A surface that mixes helices with an exposed loop poses a varied chemical problem: a binder must cover hydrophobic side chains, accommodate charged ones and replace the water around backbone polar groups. Here the surface belonged to an ANTAR domain-containing protein, and the binder was a nanobody. Structures and effects on binding alike came from computation, not experiment.

Target sequence: MCDSQDTRTEEPAQVPREQLVRLEEEVDHLKQAVTSHATVDQAIGVILAVGQLTPAHGWDVLKEVSQNTNIKLRHIAELIVTWGRTGDLPSEVRSQLESSIDRRSGPSAEDGAAS

Starting nanobody: EVQLVESGGGVVQPGGSLRLSCAASGFRFYTYRTYWYRQAAGIERELIASISPLGVTKYVDSVKGRFTISRDNSENTMYLQMNSLRAEDTGLYYCAKPEPITSLNFGPGEERPLVWGQGTLVTVSS

Folding the sequences together gives this model.
Amino acid sequence: MCDSQDTRTEEPAQVPREQLVRLEEEVDHLKQAVTSHATVDQAIGVILAVGQLTPAHGWDVLKEVSQNTNIKLRHIAELIVTWGRTGDLPSEVRSQLESSIDRRSGPSAEDGAAS
Amino acid sequence: EVQLVESGGGVVQPGGSLRLSCAASGFRFYTYRTYWYRQAAGIERELIASISPLGVTKYVDSVKGRFTISRDNSENTMYLQMNSLRAEDTGLYYCAKPEPITSLNFGPGEERPLVWGQGTLVTVSS
Repeated sequence: MCDSQDTRTEEPAQVPREQLVRLEEEVDHLKQAVTSHATVDQAIGVILAVGQLTPAHGWDVLKEVSQNTNIKLRHIAELIVTWGRTGDLPSEVRSQLESSIDRRSGPSAEDGAAS
Repeated sequence: EVQLVESGGGVVQPGGSLRLSCAASGFRFYTYRTYWYRQAAGIERELIASISPLGVTKYVDSVKGRFTISRDNSENTMYLQMNSLRAEDTGLYYCAKPEPITSLNFGPGEERPLVWGQGTLVTVSS
């Protein structure tokens, strides 16, 4: 025999319609925020993998490309995620990405591996 | 100036192996999806393999399990390892890359032309 008290709420709260609308709006806002963070993290991961960079440098690349192209960070991140899979990237973004990666790939193992 | 130079072709017996190289200058391989094509006499060029910046590979069925595309970003070079070669693999082998996307051609239905190398000849005969 289950020893649990009936944990069902005795009454469903009657939520006023104004409060329900607010809750739904907050849920939508939170979903958008979670999606934006995931895309940026994915883009950093693509940059690290393709450019063989550290995580700190990967973020620097993403931010620099956004700044130099004047394209919002989230949109740059979306482009980068697609680029990793497909190779598709607008030429202005590609130029900035290549320059940013090249500036950061030299100071790591290549400089220390002057063997 | 963008250049693609294929090498490593030659004459080989059926069942043999060859490794082709494609050296690039004027651009970085790692930022493009890049391709190997081949062309037998009298036939249009045929896509045989591609590789994306993350290393996602695709192959046509006729070469799956026999050919392996790869690249070395530090050498700016793409490779095609060809094993278990057959007479029908004879042809001129090209590497290719697409032209960059401009904002005008980034939409659906826009096709990008390919930039080609000069090719390297592979002959499979006994």

Numbering ran sequentially along each chain, not by an antibody scheme. Initially, the binder's CDR1 lay against the target helix bearing Arg94, Glu98 and Asp102. CDR2 met target Val46, Val50 and the helix end around Gly84, while CDR3 followed target Asp88 to Ser91. Each variant was compared with its parent, the best design up to that point.

The model suggested that p.Leu54Tyr left affinity far lower than before. In CDR2, leucine had rested against target Val46, Val50 and Gly84, sharing a backbone hydrogen bond with the glycine. The variant could not be placed reliably, perhaps because the larger ring fitted poorly within an otherwise unchanged loop.

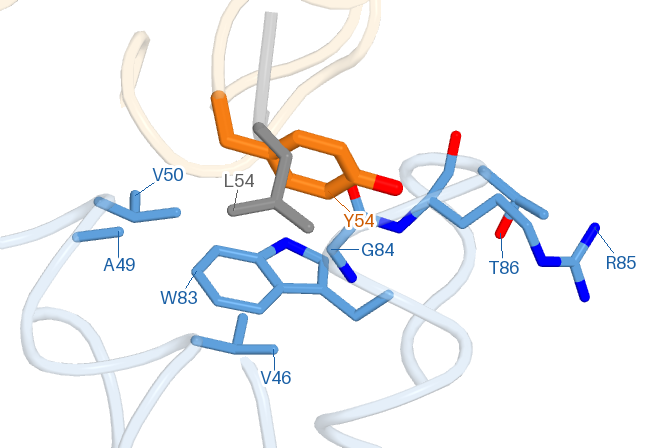
Substitution p.Leu54Tyr, overlaid on the parent near target Val46, Val50 and Gly84, with the old side chain gray, the new one orange and target residues blue. The close-ups each come from a single predicted structure, whose polar contacts are dashed; the discussion ignores those that don't recur across predictions.

Carrying p.Tyr32Trp, p.Ile101Val and p.Arg112Lys, the binder improved in predicted binding and became the parent. Tryptophan in CDR1 lay against target Arg94, as tyrosine had. In CDR3, valine kept the backbone bond to target Ser91 and added another, but gave up packing against Leu89 and Pro90. Lysine preserved the salt bridge to target Asp88 without arginine's close approach to Arg94. Reduced repulsion may have helped, although the substitutions were not separated.

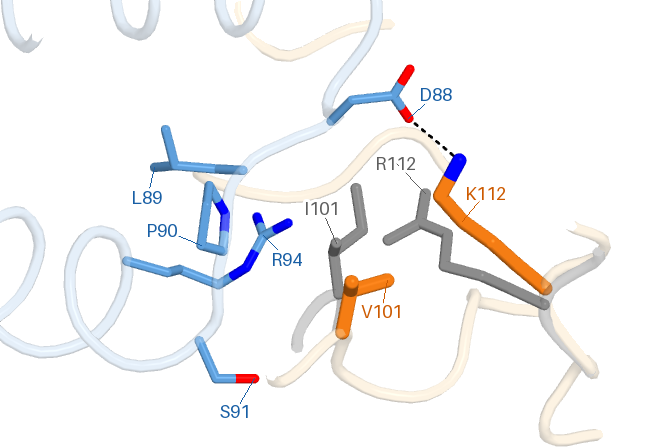
Substitutions p.Ile101Val and p.Arg112Lys near target Asp88 to Ser91 and Arg94.

The computed affinity of the variant with p.Tyr30Asp, p.Leu104Phe and p.Phe106Leu came out far behind the parent's. Binder Tyr30 had touched target Val50 and Ile101 and hydrogen-bonded to Asp102, while both CDR3 residues had met target Pro90. No dependable complex emerged. Aspartate plausibly sacrificed hydrophobic cover and brought like charges together.

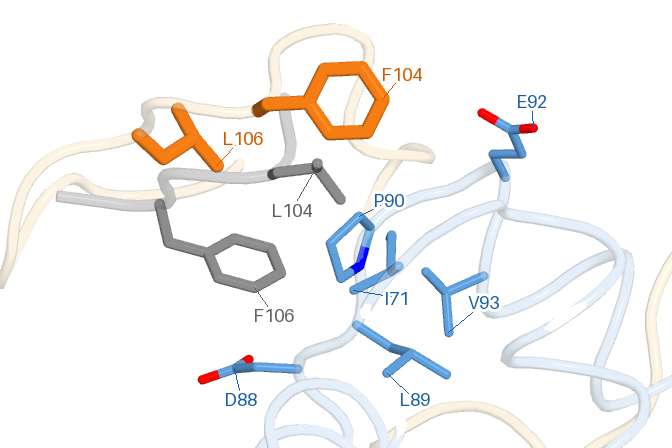
Substitutions p.Leu104Phe and p.Phe106Leu, overlaid near target Ile71 and Pro90.

Modelling indicated that p.Pro100Gly, p.Thr102Gln and p.Lys112Tyr, all in CDR3, lowered affinity. The proline and threonine had only grazed target Ser91; glycine made no lasting contact, and glutamine merely brushed Pro90. Neutral tyrosine forfeited the salt bridge to target Asp88, a likely contributor.

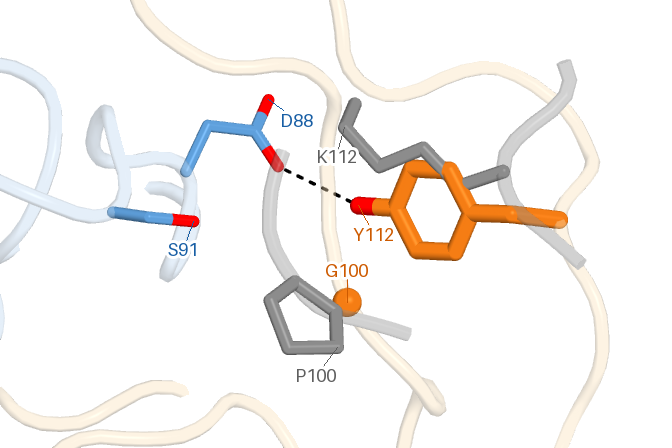
Substitutions p.Lys112Tyr and p.Pro100Gly near target Asp88 and Ser91.

With p.Phe106Val, predicted binding was essentially unchanged, and the parent was retained. The CDR3 ring had covered target Asp88, Leu89 and Pro90, whereas valine found no steady partner. That packing apparently contributed little on balance.

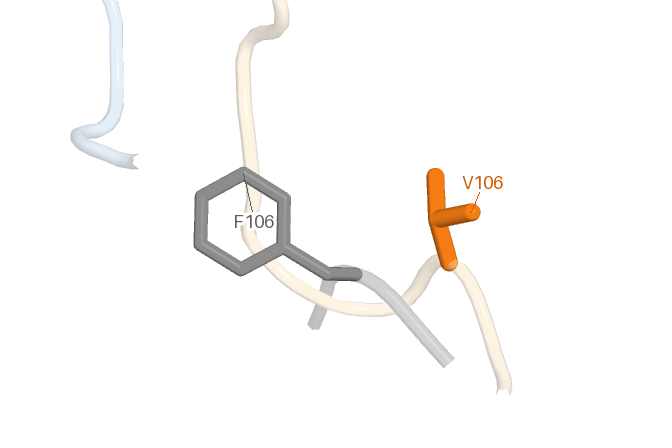
Substitution p.Phe106Val, with the parent overlaid on the variant's pose.

The modelled affinity of the p.Ser52Asn variant came out ahead, making it the parent. Like serine, this CDR2 asparagine touched target Arg85 and bonded to the backbone of Gly84 and Arg85. Its amide may have suited the helix end better, but the contacts did not explain the gain. Indeed, binder Arg33 lost a bond to target Thr86, and binder Pro53 lost contact with target Val50.

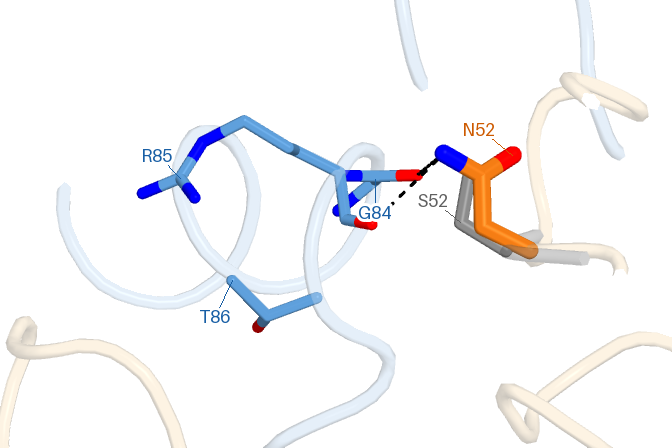
Substitution p.Ser52Asn near target Gly84, Arg85 and Thr86.

The model suggested that p.Trp32Tyr, p.Pro53Phe and p.Leu54Ile together left affinity much lower. Binder Pro53 had nestled against target Trp83, Gly84 and Gly87, beside the valines covered by binder Leu54. The new arrangement was uncertain, but replacing a rigid proline and moving its neighbour's branch point could have distorted CDR2.

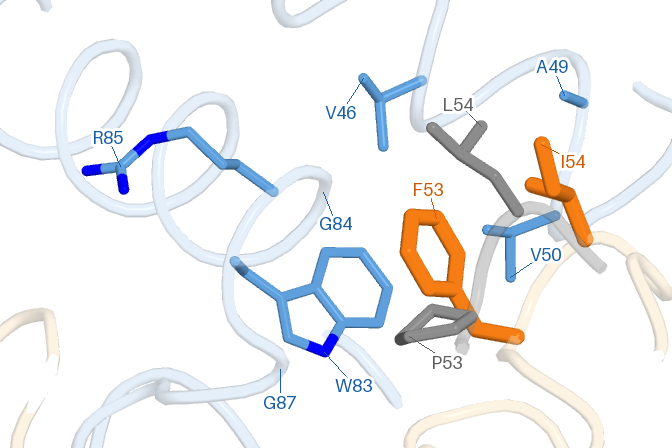
Substitutions p.Pro53Phe and p.Leu54Ile near target Val46, Val50 and Trp83.

Carrying p.Thr31Lys, p.Asn52His and p.Leu104Gln, the binder was severely impaired in predicted binding. Its Thr31 had made backbone hydrogen bonds with target Trp83 and Arg94 and a further bond to Glu98; its Leu104 had no stable contact in this parent. Without a trustworthy structure, crowding at binder positions 31 and 52 remained only a plausible cause.

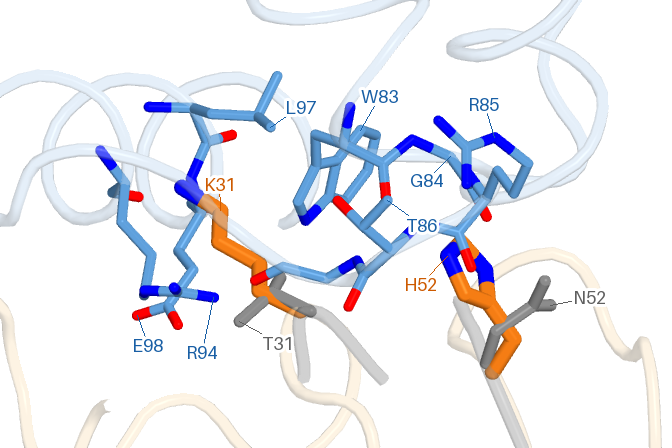
Substitutions p.Thr31Lys and p.Asn52His, overlaid near target Trp83, Arg85 and Glu98.

The computed affinity of the p.Trp32Tyr variant came out about even, and tryptophan stayed. Either ring lay against target Arg94, while neighbouring contacts showed both gains and losses. The earlier decline involving this substitution therefore probably arose from its CDR2 companions.

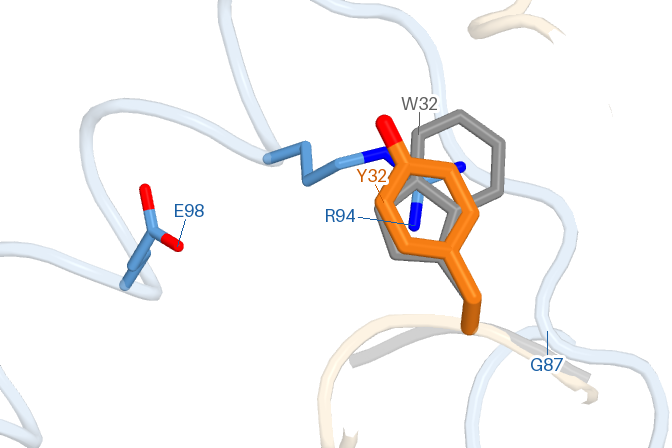
Substitution p.Trp32Tyr near target Gly87, Arg94 and Glu98.

According to the model, p.Thr31Glu, p.Leu54Met and p.Phe106Asn reduced affinity sharply. No binding mode was established. Glutamate may have been repelled by target Glu98, threonine's former partner, but the packing of binder Leu54 on the target valines and binder Phe106 on target Leu79 was also at stake.

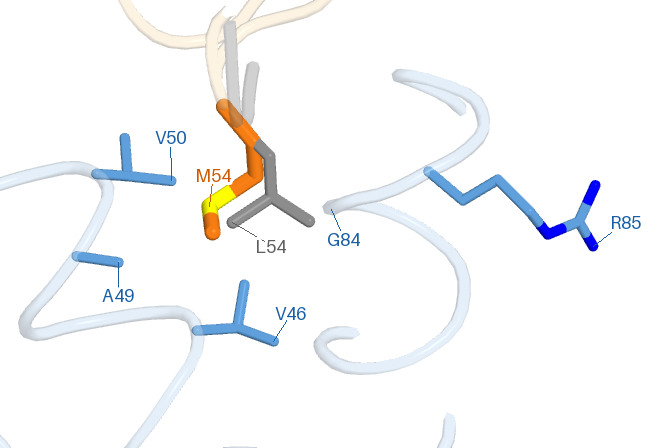
Substitution p.Leu54Met, overlaid near target Val46, Val50 and Gly84.

With p.Tyr30Asn, p.Leu104Ile and p.Phe106Gln, expected binding was greatly impaired. Asparagine reached the backbone of target Val50 but lost tyrosine's hydrophobic packing and its bond to target Asp102. Binder Leu54 also lost its backbone bond to target Gly84. Isoleucine gained contact with target Pro90, whereas glutamine left Leu79. A small polar residue seemed a poor replacement for the CDR1 ring, though its effect was not isolated.

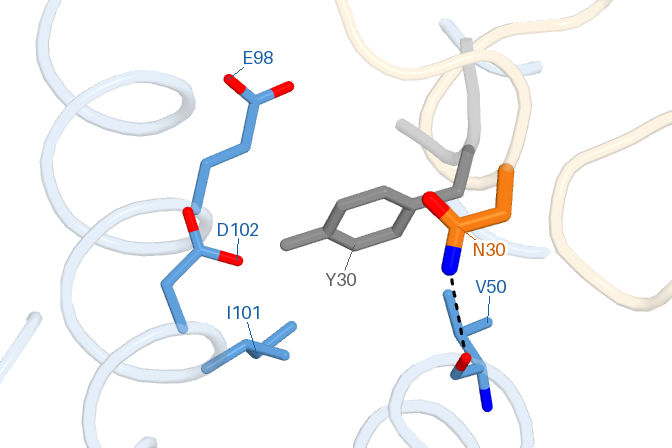
Substitution p.Tyr30Asn near target Val50, Ile101 and Asp102.

The predicted affinity of the variant with p.Arg33Lys, p.Val101Ile and p.Lys112Arg came out ahead, and all three were carried forward. Lysine in CDR1 kept contact with target Thr86, and arginine kept the bridge to Asp88. Isoleucine, one carbon larger than valine, added packing against target Asp88, Leu89 and Pro90 and paired backbones with Ser91. Binder Leu104 and Pro108 also reached target Ile71 and Thr82, respectively. Closer CDR3 seating may have helped, but the opposite substitutions at 101 and 112 had accompanied an earlier gain, so neither residue was demonstrably superior alone.

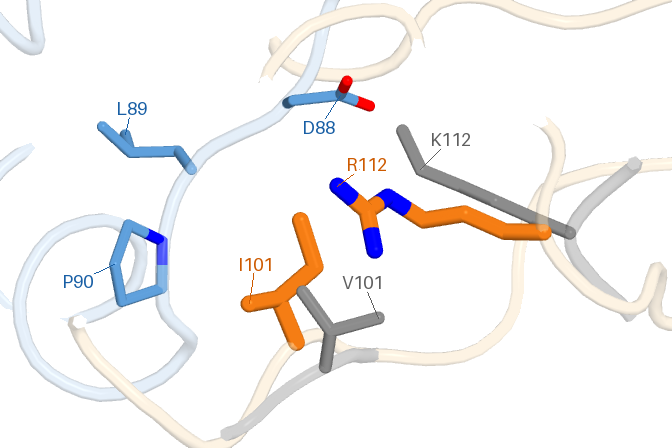
Substitutions p.Val101Ile and p.Lys112Arg near target Asp88, Leu89 and Pro90.

The model suggested that p.Lys33Arg, p.Ile101Pro and p.Gly109Pro left affinity far lower. Arginine still met target Thr86, but binder Pro101 lost the bonds to target Ser91 and most of the packing, while binder Pro109 traded a backbone bond to target Asp88 for simple contact. Proline lacks an amide hydrogen and restricts the backbone, which probably ill suited this stretch of CDR3.

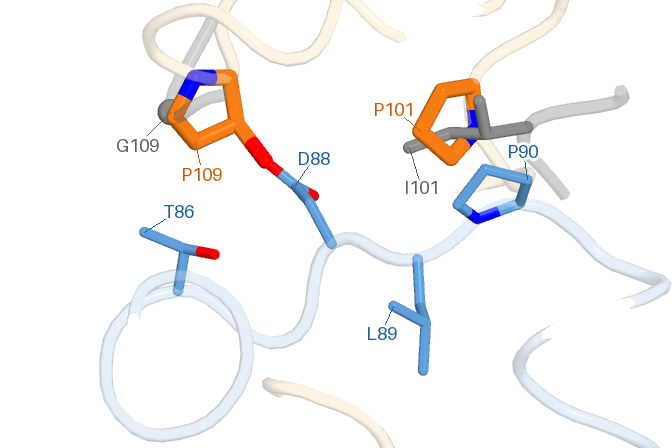
Substitutions p.Ile101Pro and p.Gly109Pro near target Asp88, Leu89 and Pro90.

Carrying p.Thr31Arg, p.Asn52Glu and p.Gly109Lys, the binder was heavily impaired in modelled binding. Each CDR exchanged a compact hydrogen-bonding residue for a long, charged one, and the complex became uncertain. Glutamate, for example, could not donate hydrogen bonds to the target backbone at Gly84 and Arg85 as asparagine could.

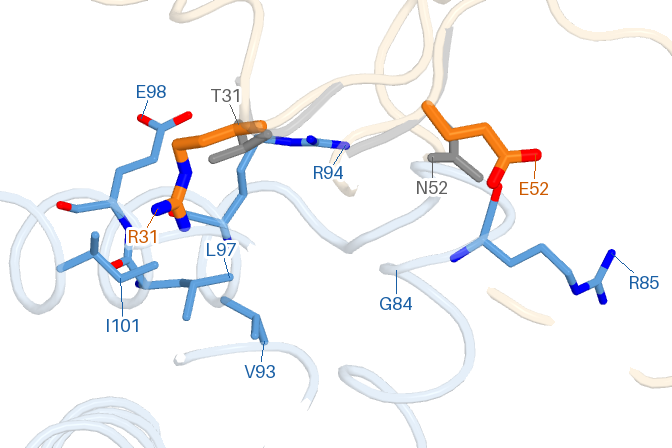
Substitutions p.Thr31Arg and p.Asn52Glu, overlaid near target Gly84, Arg94 and Glu98.

The computed affinity of the variant with p.Pro53Ile, p.Pro100Tyr and p.Ile101Leu fell far behind. Binder Pro100 had been peripheral, whereas binder Pro53 and Ile101 had fitted closely around target Trp83 and Leu89, respectively. Altered shape at these two sites was a reasonable suspicion, with no reliable structure to confirm it.

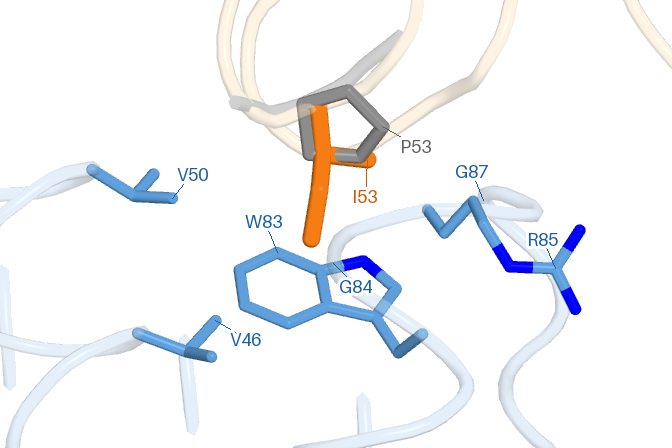
Substitution p.Pro53Ile, overlaid near target Trp83, Gly84 and Gly87.

Modelling indicated that p.Tyr30Phe, p.Leu54Val and p.Pro100Thr lowered affinity greatly. Phenylalanine lacked the hydroxyl for bonding to target Asp102, and valine had less reach toward target Val46. These modest changes may have added up, although the variant's placement remained unresolved.

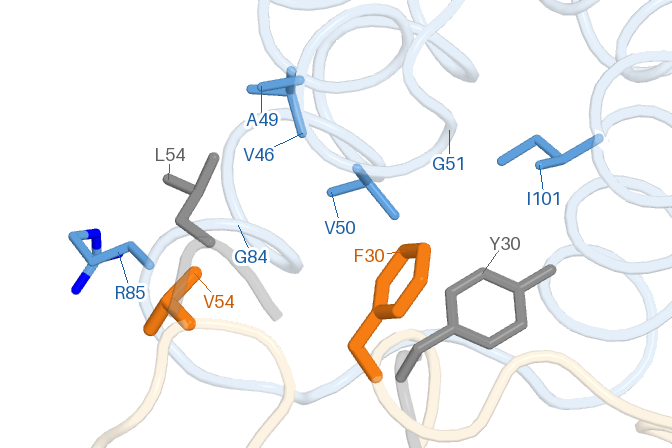
Substitutions p.Tyr30Phe and p.Leu54Val near target Val46, Val50 and Ile101.

With p.Asn52Met, p.Pro53Leu and p.Leu54Tyr, the binder was impaired in predicted binding. Methionine abandoned asparagine's bonds to the target backbone, and leucine touched target Val50 and Trp83 but left Gly84 and Gly87. Tyrosine lay against target Ala49 and Val50 and bonded to the Gly84 backbone. A remodelled CDR2 could apparently house this ring, though without matching the parent.

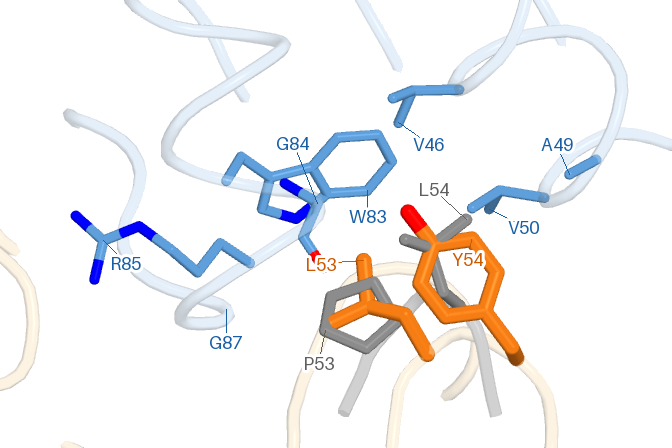
Substitutions p.Leu54Tyr and p.Pro53Leu near target Ala49, Val50, Trp83 and Gly84.

The best design overall differed from the start by p.Tyr32Trp, p.Arg33Lys and p.Ser52Asn. It had a confidently modelled interface and far better predicted binding than the starting nanobody.

Final nanobody: EVQLVESGGGVVQPGGSLRLSCAASGFRFYTWKTYWYRQAAGIERELIASINPLGVTKYVDSVKGRFTISRDNSENTMYLQMNSLRAEDTGLYYCAKPEPITSLNFGPGEERPLVWGQGTLVTVSS

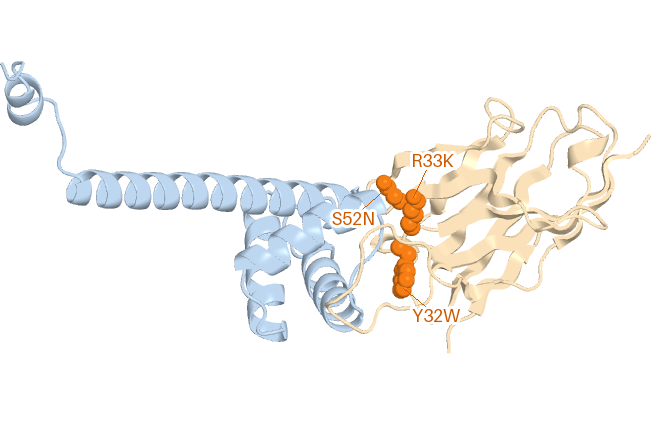
The final complex, with the target pale blue, the binder pale orange and side chains differing from the start as orange spheres.

Against this target, the predictions favored a binder engaging all three CDRs. In CDR1, that meant Tyr30 for hydrophobic cover and a hydrogen bond, a small polar Thr31, and either tyrosine or tryptophan at 32. In CDR2, it meant Asn52 facing the target backbone, followed by compact Pro53 and aliphatic Leu54. In CDR3, it meant isoleucine or valine at 101 with its backbone free to bond to target Ser91, and Gly109 and a positive residue at 112 facing target Asp88; the ring at binder position 106 appeared dispensable. Chiefly on the evidence of combined substitutions, the predictions disfavored small polar residues at binder position 30, long charged ones at 31 or 52, reshaping of 53 and 54, and proline where CDR3 bonded through its backbone.